# Reading a minibinder's interface with a winged helix protein

Our target was a winged helix DNA-binding domain-containing protein from Actinomycetes, or possibly one domain of it.

Target sequence: MTTKSGAPDPDVLEPDEAFGTLPKLKLAAFLAGCAEAEFGTVAETCAIAGPTLSKAATALEEAGYVRIRKGHVGRRPRTWLSLTAEGRTAFDRHLAALARLTEAGRAQAENVQQ

Starting minibinder, 77 residues: DEEEEEEEEEFILRLLIIRAVKLFRDADNLSIEEIIEEFKKLKEIAKEFLSGKNYNFFRKLANFYLKKIIKKKKKKQ

Modelled complex:
């Protein structure tokens, strides 16, 4: 009667909707590989149009996962992007959640085919 | 049908990103030659299943990670 818990499994990971679109995922993946990157470098490397990248960066900043730093190189305004510590942790959890979902699907497929 | 193909491409891209990030995180456990080969395998999968901007993104991401790994490993030598 009370030996089986109806409570959720505390180890269940769920994808984070903050990374739910491809532009946000692409941005986070690129920033995971560096401490900081200039906006234009990210846009070029990720093949993301500037307005789309700006929208993704702003959304992740609002979630607390991206830091947007403004400054200059000479007299030219420049923008730098980085993952916050919280953002790096959240991204790792997000990828673990996605990996778990794909592994669960593979395990199910293997059972059916055997 | 075009929507089904886009969903499949996005699914594959997410899997490739997961694998690329894992390689990046675990690079200290592999030789430079092994890492180059592993990223080559991922890029070949990307070339086969992704198109347009998704392939371009993954290719560039993989090359970016590889460059960072090689630079880090050469500093430790």
């Amino acid at each position: 009667m009370t030996t089986k818990s109806g409570a959720p499994d505390p180890d269940v990971l769920e994808p984070d909707e903050a990374f739910g679109t491809l532009p946000k995922l692409k941005l986070a993946a690129f920033l995971a590989g560096c401490a900081e990157a200039e906006f234009g470098t990210v846009a070029e490397t990720c093949a993301i149009a500037g307005p789309t990248l700006s929208k993704a960066a702003t959304a992740l900043e609002e979630a607390g996962y991206v830091r947007i730093r403004k400054g200059h190189v000479g007299r030219r305004p420049r923008t730098w992007l980085s993952l916050t510590a919280e953002g790096r942790t959240a991204f790792d959890r997000h990828l673990a959640a996605l990996a778990r979902l794909t592994e669960a699907g593979r395990a199910q497929a293997e059972n059916v085919q055997q | 049908d075009e929507e089904e193909e886009e969903e499949e491409e996005e699914f594959i891209l997410r899997l490739l990103i997961i694998r690329a990030v894992k390689l990046f995180r675990d690079a200290d456990n592999l030789s430079i030659e092994e890492i180059i080969e592993e990223f080559k395998k991922l890029k070949e999968i990307a070339k086969e299943f992704l198109s347009g901007k998704n392939y371009n993104f993954f290719r560039k991401l993989a090359n970016f990670y590889l460059k960072k790994i090689i630079k880090k490993k050469k500093k430790k030598q």

The site was mostly helical and largely nonpolar. The binder's helix 1 lay against target L22 and L25 and reached F91, D92, L95, L98, A99 and T102. Its helix 3 covered target K26, A29, F30, G33, C34, T45 and C46.

Every structure and outcome here came from a computed prediction of the interface, and none was measured at the bench. Each design added mutations to the running best, initially the starting sequence, and they were carried forward only if the prediction improved.

## 1. I17D and L61Y

With I17D and L61Y, the design was expected to be a much weaker binder than the start. Binder I17, on helix 1, had packed against target L25, and binder L61, on helix 3, against target A29. The variant had no reliable pose, so we could only infer a cause: aspartate put a charge beside a leucine, and tyrosine may have been too bulky for its place.

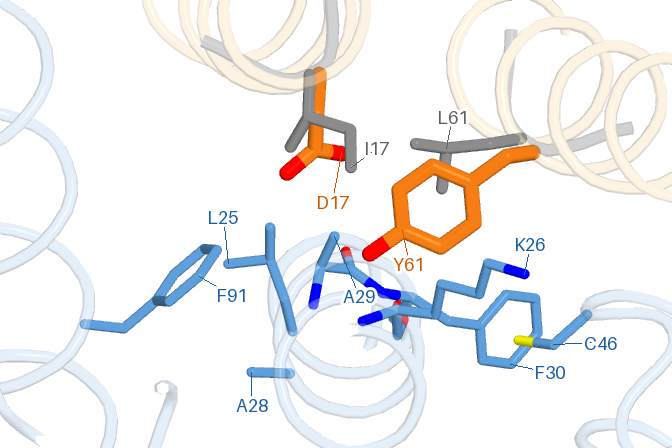
L61Y and I17D laid onto the earlier pose near target L25 and A29, with old side chains gray, new ones orange and target residues blue. Here and below, any dashes link polar atoms that lie close in one sampled model; some don't hold up in repeat predictions, and the text doesn't count them.

## 2. I17M and Y65R

A much weaker binder was also expected from I17M with Y65R. Binder Y65 had rested on target G33 and hydrogen-bonded to the backbone of A29, and no dependable arrangement emerged without it. Glycine leaves the backbone exposed, which plausibly suited a flat ring better than a flexible, charged arginine. Methionine kept position 17 nonpolar but changed its shape against target L25.

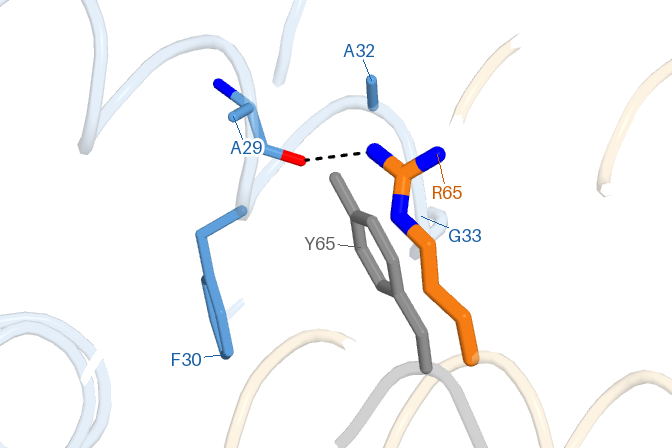
Y65R beside target A29, F30, A32 and G33.

## 3. E10Q and K68V

E10Q and K68V were expected to leave binding about the same, so the start remained the running best. Binder Q10 leaned on target L22 as the glutamate had, suggesting that this contact needed no charge. Binder K68 had only grazed target G33 and C34, and valine still grazed G33.

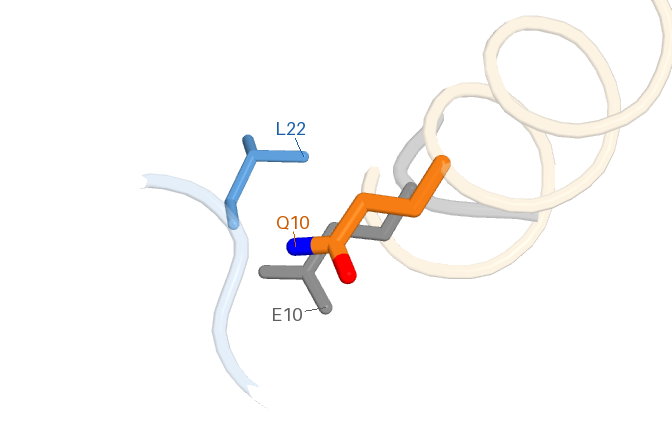
E10Q next to target L22.

## 4. L13G and R25H

Next came L13G and R25H, expected to give a much weaker binder. Without a side chain at 13, the binder lost its packing there on target L22; glycine also tends to destabilize helices. Binder R25 had formed a salt bridge with target D92, which histidine only brushed.

Elsewhere, binder V21 gained contact with target A29, and binder K68 packed on target G33 and hydrogen-bonded to its backbone. Binder I18 and F64, however, lost target A99 and C34, respectively. The cost could not be divided between the mutations.

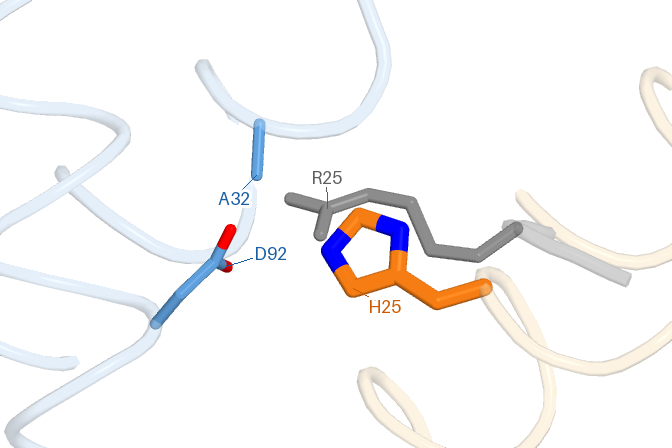
R25H near target A32 and D92.

## 5. L15M, R25N and F57L

The combination of L15M, R25N and F57L was expected to bind far more weakly, and its placement was uncertain. Binder L15 had touched target T102, and binder F57 had packed on target K26 and C46. Leucine offered less surface than that ring, while asparagine at 25 could not form a salt bridge with target D92. Any of the changes might have contributed.

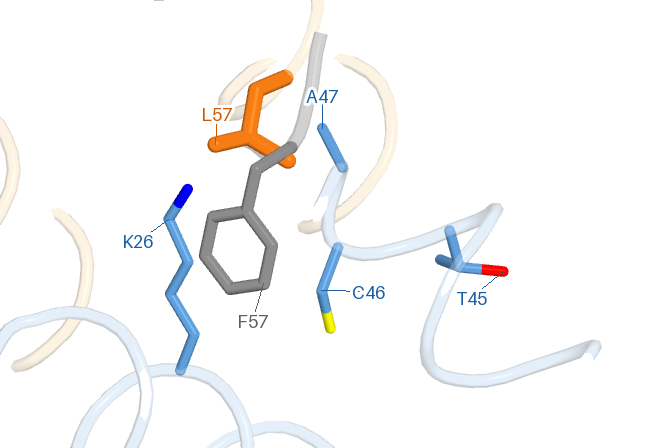
F57L among target K26, T45, C46 and A47.

## 6. N54W, L61W and F64I

N54W, L61W and F64I made what was expected to be a much weaker binder, with no trustworthy pose. On the binder's helix 3, N54 had hydrogen-bonded to target K26, L61 had met A29, and F64 had covered F30, G33 and C34. Tryptophan at 61 may have crowded a close approach between helices, and isoleucine, branched near the backbone, may have fitted poorly at 64.

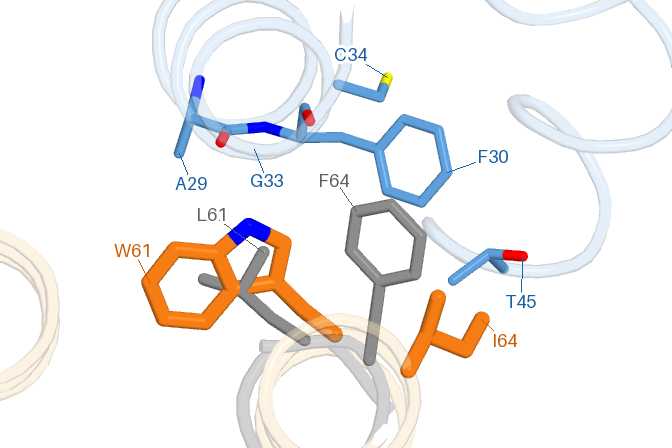
F64I and L61W laid onto the earlier pose by target A29, F30, G33 and C34.

## 7. L13Q, R14L and L15A

For L13Q, R14L and L15A, the expectation was a far weaker binder. Binder Q13 merely skimmed target L22 and K26, where leucine had packed on L22. Binder L14 kept contact with target L25 but lacked arginine's hydrogen bond to the G20 backbone, and binder A15 no longer held target T102. As in design 4, lost packing at 13 accompanied a poor result, although neither design isolated it.

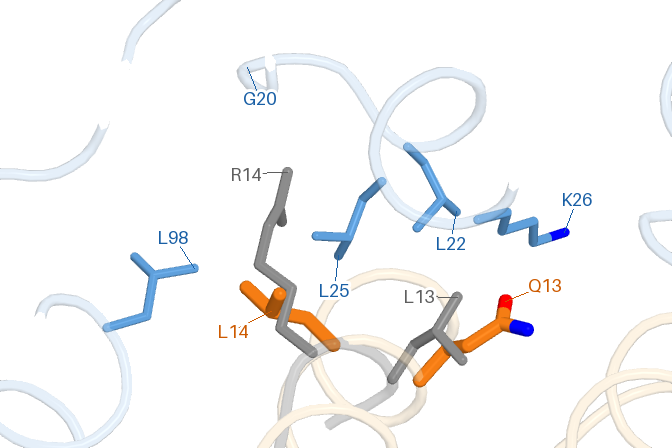
R14L and L13Q near target G20, L22, L25 and K26.

## 8. I17V, F64T and Y65W

I17V, F64T and Y65W were together expected to yield a much weaker binder. No clear binding mode appeared. Valine shortened the side chain facing target L25, and threonine put a small polar group opposite target F30. Tryptophan kept a ring at binder position 65, but lacked the hydroxyl that had reached the backbone of target A29.

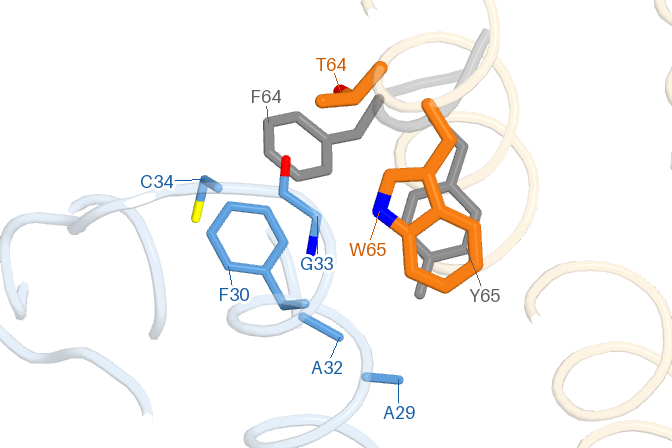
Y65W and F64T beside target A29, F30, G33 and C34.

## 9. F11Q, I18Y and L61W

The design carrying F11Q, I18Y and L61W was expected to be far weaker as a binder, and could not be placed with confidence. Binder F11 had lain on target T102, and binder I18 on target L98 and A99. Glutamine gave up nonpolar surface, while tyrosine at 18 and tryptophan at 61 both added bulk opposite target alanines, perhaps holding the helices apart.

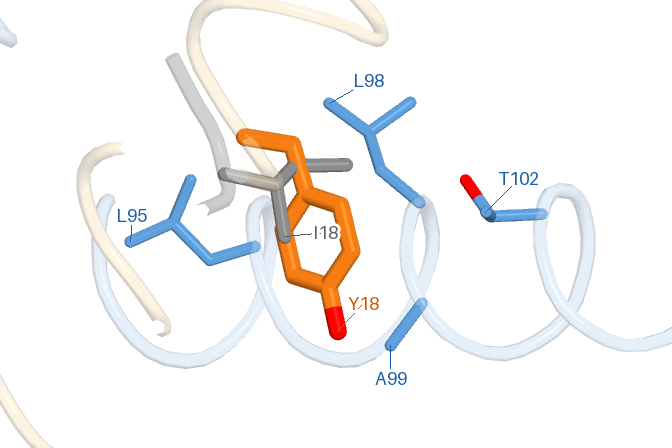
I18Y near target L95, L98, A99 and T102.

## 10. F11L, K53I and L61K

After F11L, K53I and L61K, a much weaker binder was expected, again without a settled pose. Leucine reduced the side chain facing target T102, and binder K53 had made only glancing contact with target A47. Lysine at 61 was a plausible culprit, since burying its charge against target A29 would be costly. Tyrosine, tryptophan and lysine had now all fared poorly there, always alongside other mutations.

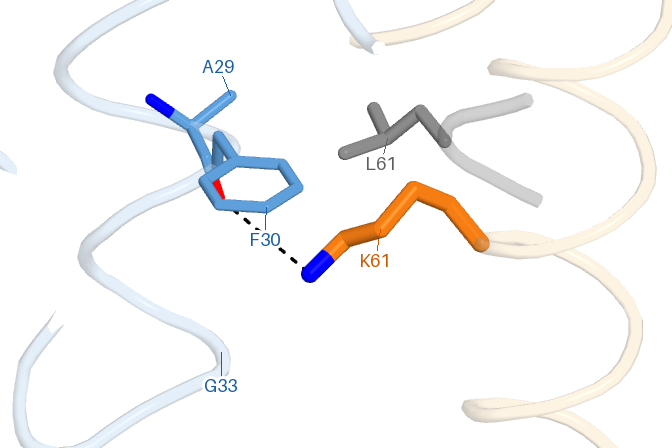
L61K facing target A29, F30 and G33.

## 11. F64L, Y65N and K68R

F64L, Y65N and K68R were expected to weaken binding greatly, and the new contacts could not be read reliably. Leucine kept binder position 64 nonpolar opposite target F30, and arginine kept the charge at the peripheral position 68. Asparagine at 65 was the sharper chemical change, removing the ring over target G33 and probably falling short of the A29 backbone.

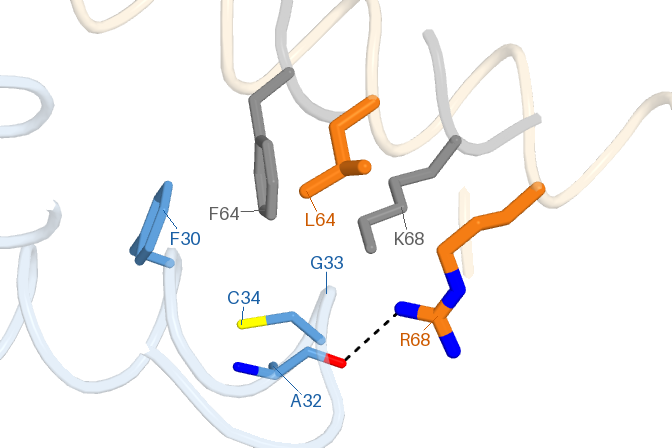
F64L and K68R near target F30, G33 and C34.

## 12. F24L, R25E and F57V

With F24L, R25E and F57V in place, the design was expected to be a much weaker binder and had no convincing pose. It gave up the ring of binder F24 on target G33 and that of binder F57 on target K26 and C46. Glutamate at 25 also faced target D92, probably turning attraction into repulsion.

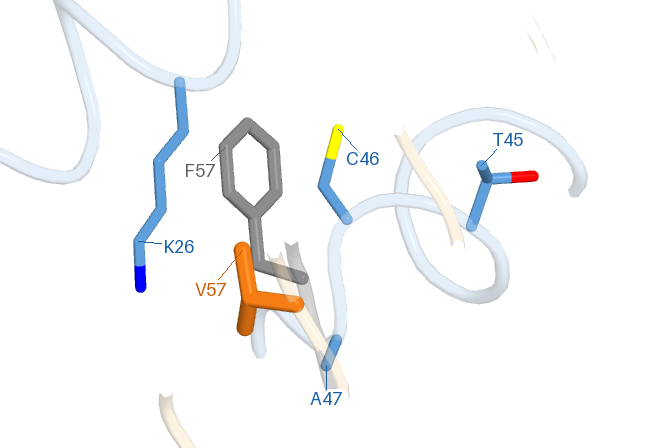
F57V laid onto the earlier pose near target K26, T45 and C46.

## 13. I17V, L61Y and Y65Q

A far weaker binder was the expectation for I17V, L61Y and Y65Q. The pose was unresolved. Valine offered target L25 less surface, tyrosine enlarged the side chain on target A29, and glutamine removed the ring over target G33. Each position had changed in earlier poor designs, so this one could not separate their effects.

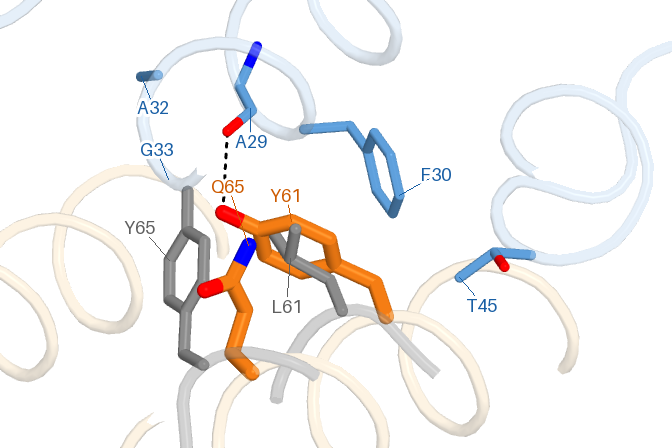
L61Y and Y65Q beside target A29, F30 and G33.

## 14. V21S, I32L and F64L

V21S, I32L and F64L were expected to make a stronger binder, and this design became the running best. Binder S21 packed on target F91 and L95, as valine had. Position 32, on the binder's helix 2, had no stable target contact before or after. Binder L64 kept target F30 and G33 but let go of C34.

The binder also lost the packing of L15 on target T102 and of I18 on target A99, along with the hydrogen bond from N54 to target K26. The contacts did not explain the gain. Leucine could evidently be accommodated at 64, which shifted suspicion in design 11 toward Y65N.

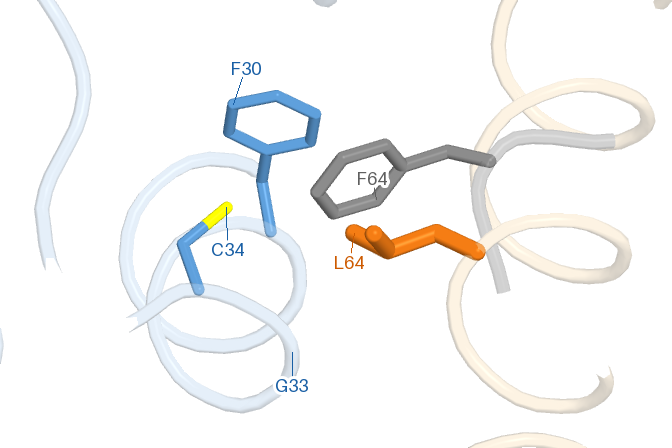
F64L next to target F30, G33 and C34.

## 15. R14L and I17Y

Added to the new running best, R14L and I17Y were expected to give a much weaker binder, with no well-defined pose. Binder R14 had packed on target L22 and L25 and hydrogen-bonded to the G20 backbone, a bond leucine could not make. Tyrosine put a large ring where binder I17 had met target L25. That spot may have been selective for shape, since smaller, larger and charged replacements had all appeared in poor designs.

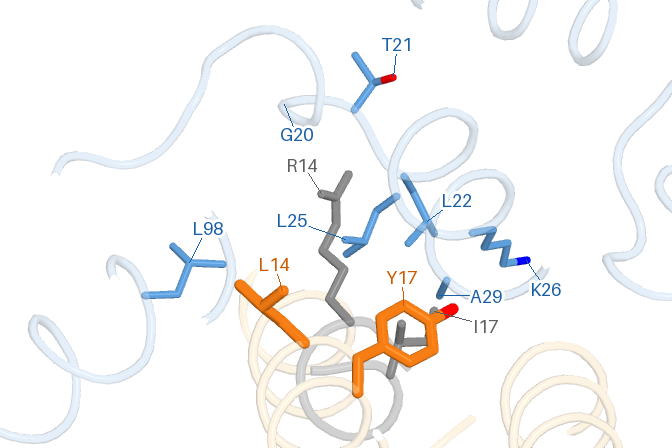
R14L and I17Y near target G20, L22 and L25.

## 16. E10K, F57H and L64Y

E10K, F57H and L64Y produced a design expected to be a far weaker binder, whose position on the target remained in doubt. Lysine reversed the binder's charge beside target L22. Histidine offered target K26 and C46 a smaller, more polar ring than phenylalanine. Tyrosine restored a ring opposite target F30 and G33, but its hydroxyl may have been hard to accommodate.

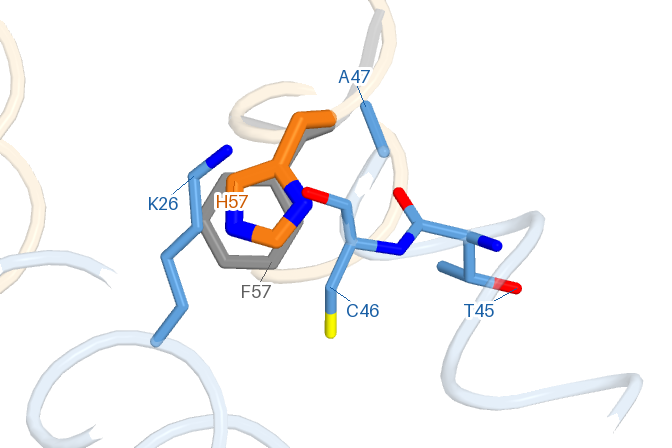
F57H laid onto the earlier pose by target K26, T45, C46 and A47.

## 17. R14A and R25F

With R14A and R25F, the design was expected to be a stronger binder, and it took over as the running best. Binder A14 lost the hydrogen bond to target G20 and only brushed L22 and L25, so arginine there had not been indispensable.

In the previous running best, binder R25 had packed on target D92 and hydrogen-bonded to its backbone. Phenylalanine spread across target A32, R88, F91, D92 and L95, and binder F24 gained contact with A32 too. Broader nonpolar packing, which histidine, asparagine and glutamate were less suited to supply, was a likely explanation, although R25F was never tested alone. The gain came despite binder D26 now lying near the like charge of target D92.

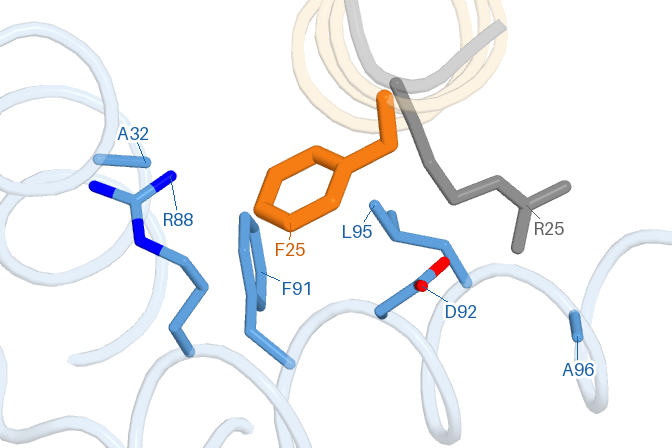
R25F among target A32, R88, F91, D92 and L95.

## 18. L13W, I17M and K68S

With L13W, I17M and K68S, the design was expected to be a much weaker binder than the running best, and no firm pose was found. Tryptophan greatly enlarged the side chain on target L22, and methionine replaced the branched isoleucine on target L25. Binder K68 had only grazed target G33 and had tolerated valine in design 3, so the helix 1 mutations seemed the likelier cause.

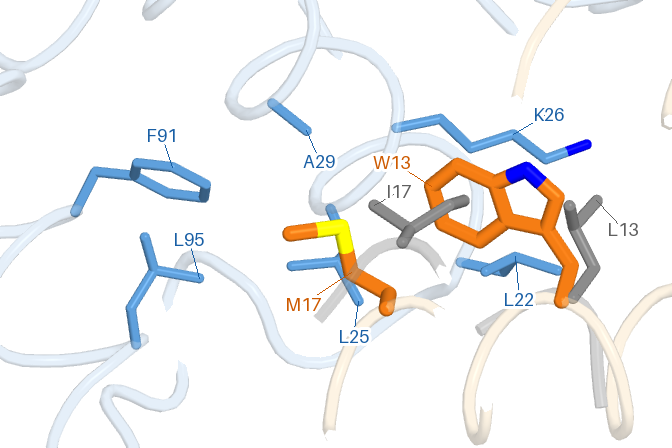
L13W and I17M near target L22, L25, K26 and A29.

## The overall best design

Design 17 was the best overall, carrying R14A, V21S, R25F, I32L and F64L. It had a confidently predicted interface and was expected to be a much stronger binder than the start.

Final sequence: DEEEEEEEEEFILALLIIRASKLFFDADNLSLEEIIEEFKKLKEIAKEFLSGKNYNFFRKLANLYLKKIIKKKKKKQ

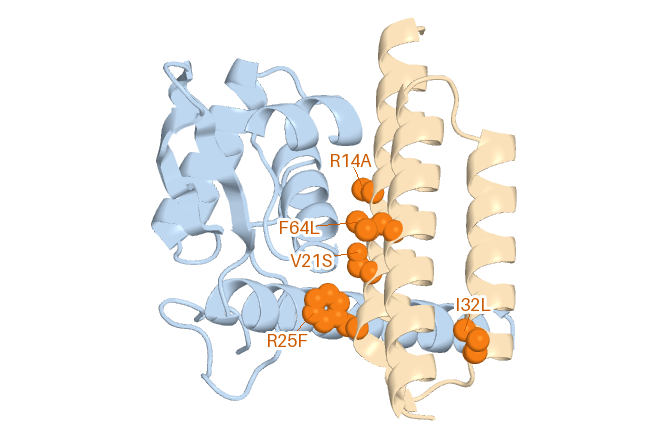
The whole final complex, with the target pale blue, the binder pale orange and side chains that differ from the start shown as orange spheres.

## What this target wanted from a binder

On the binder's helix 1, the predictions favored medium-sized aliphatic side chains: L13 on target L22, I17 on L25, and I18 on L25, L95 and L98. Small S21 sufficed against target F91 and L95. Rings suited the next turn, with binder F24 on target A32 and G33, and binder F25 spanning A32, R88, F91, D92 and L95.

On helix 3, they favored F57 on target K26 and C46, L61 on A29, L64 on F30 and G33, and Y65 over G33 with its hydrogen bond to the A29 backbone. Binder K53 and K60 added packing on target A47 and T45. Positions 10, 14 and 68 each accepted at least one substitution.

The predictions disfavored charge or extra bulk at binder positions 17 and 61, replacing L13 or I18 with something very different in size or polarity, losing F57 or Y65, and placing an acid at 25 opposite target D92. Because every design combined mutations, these preferences remained inferences, but together they favored closely fitted nonpolar packing with Y65's backbone hydrogen bond preserved.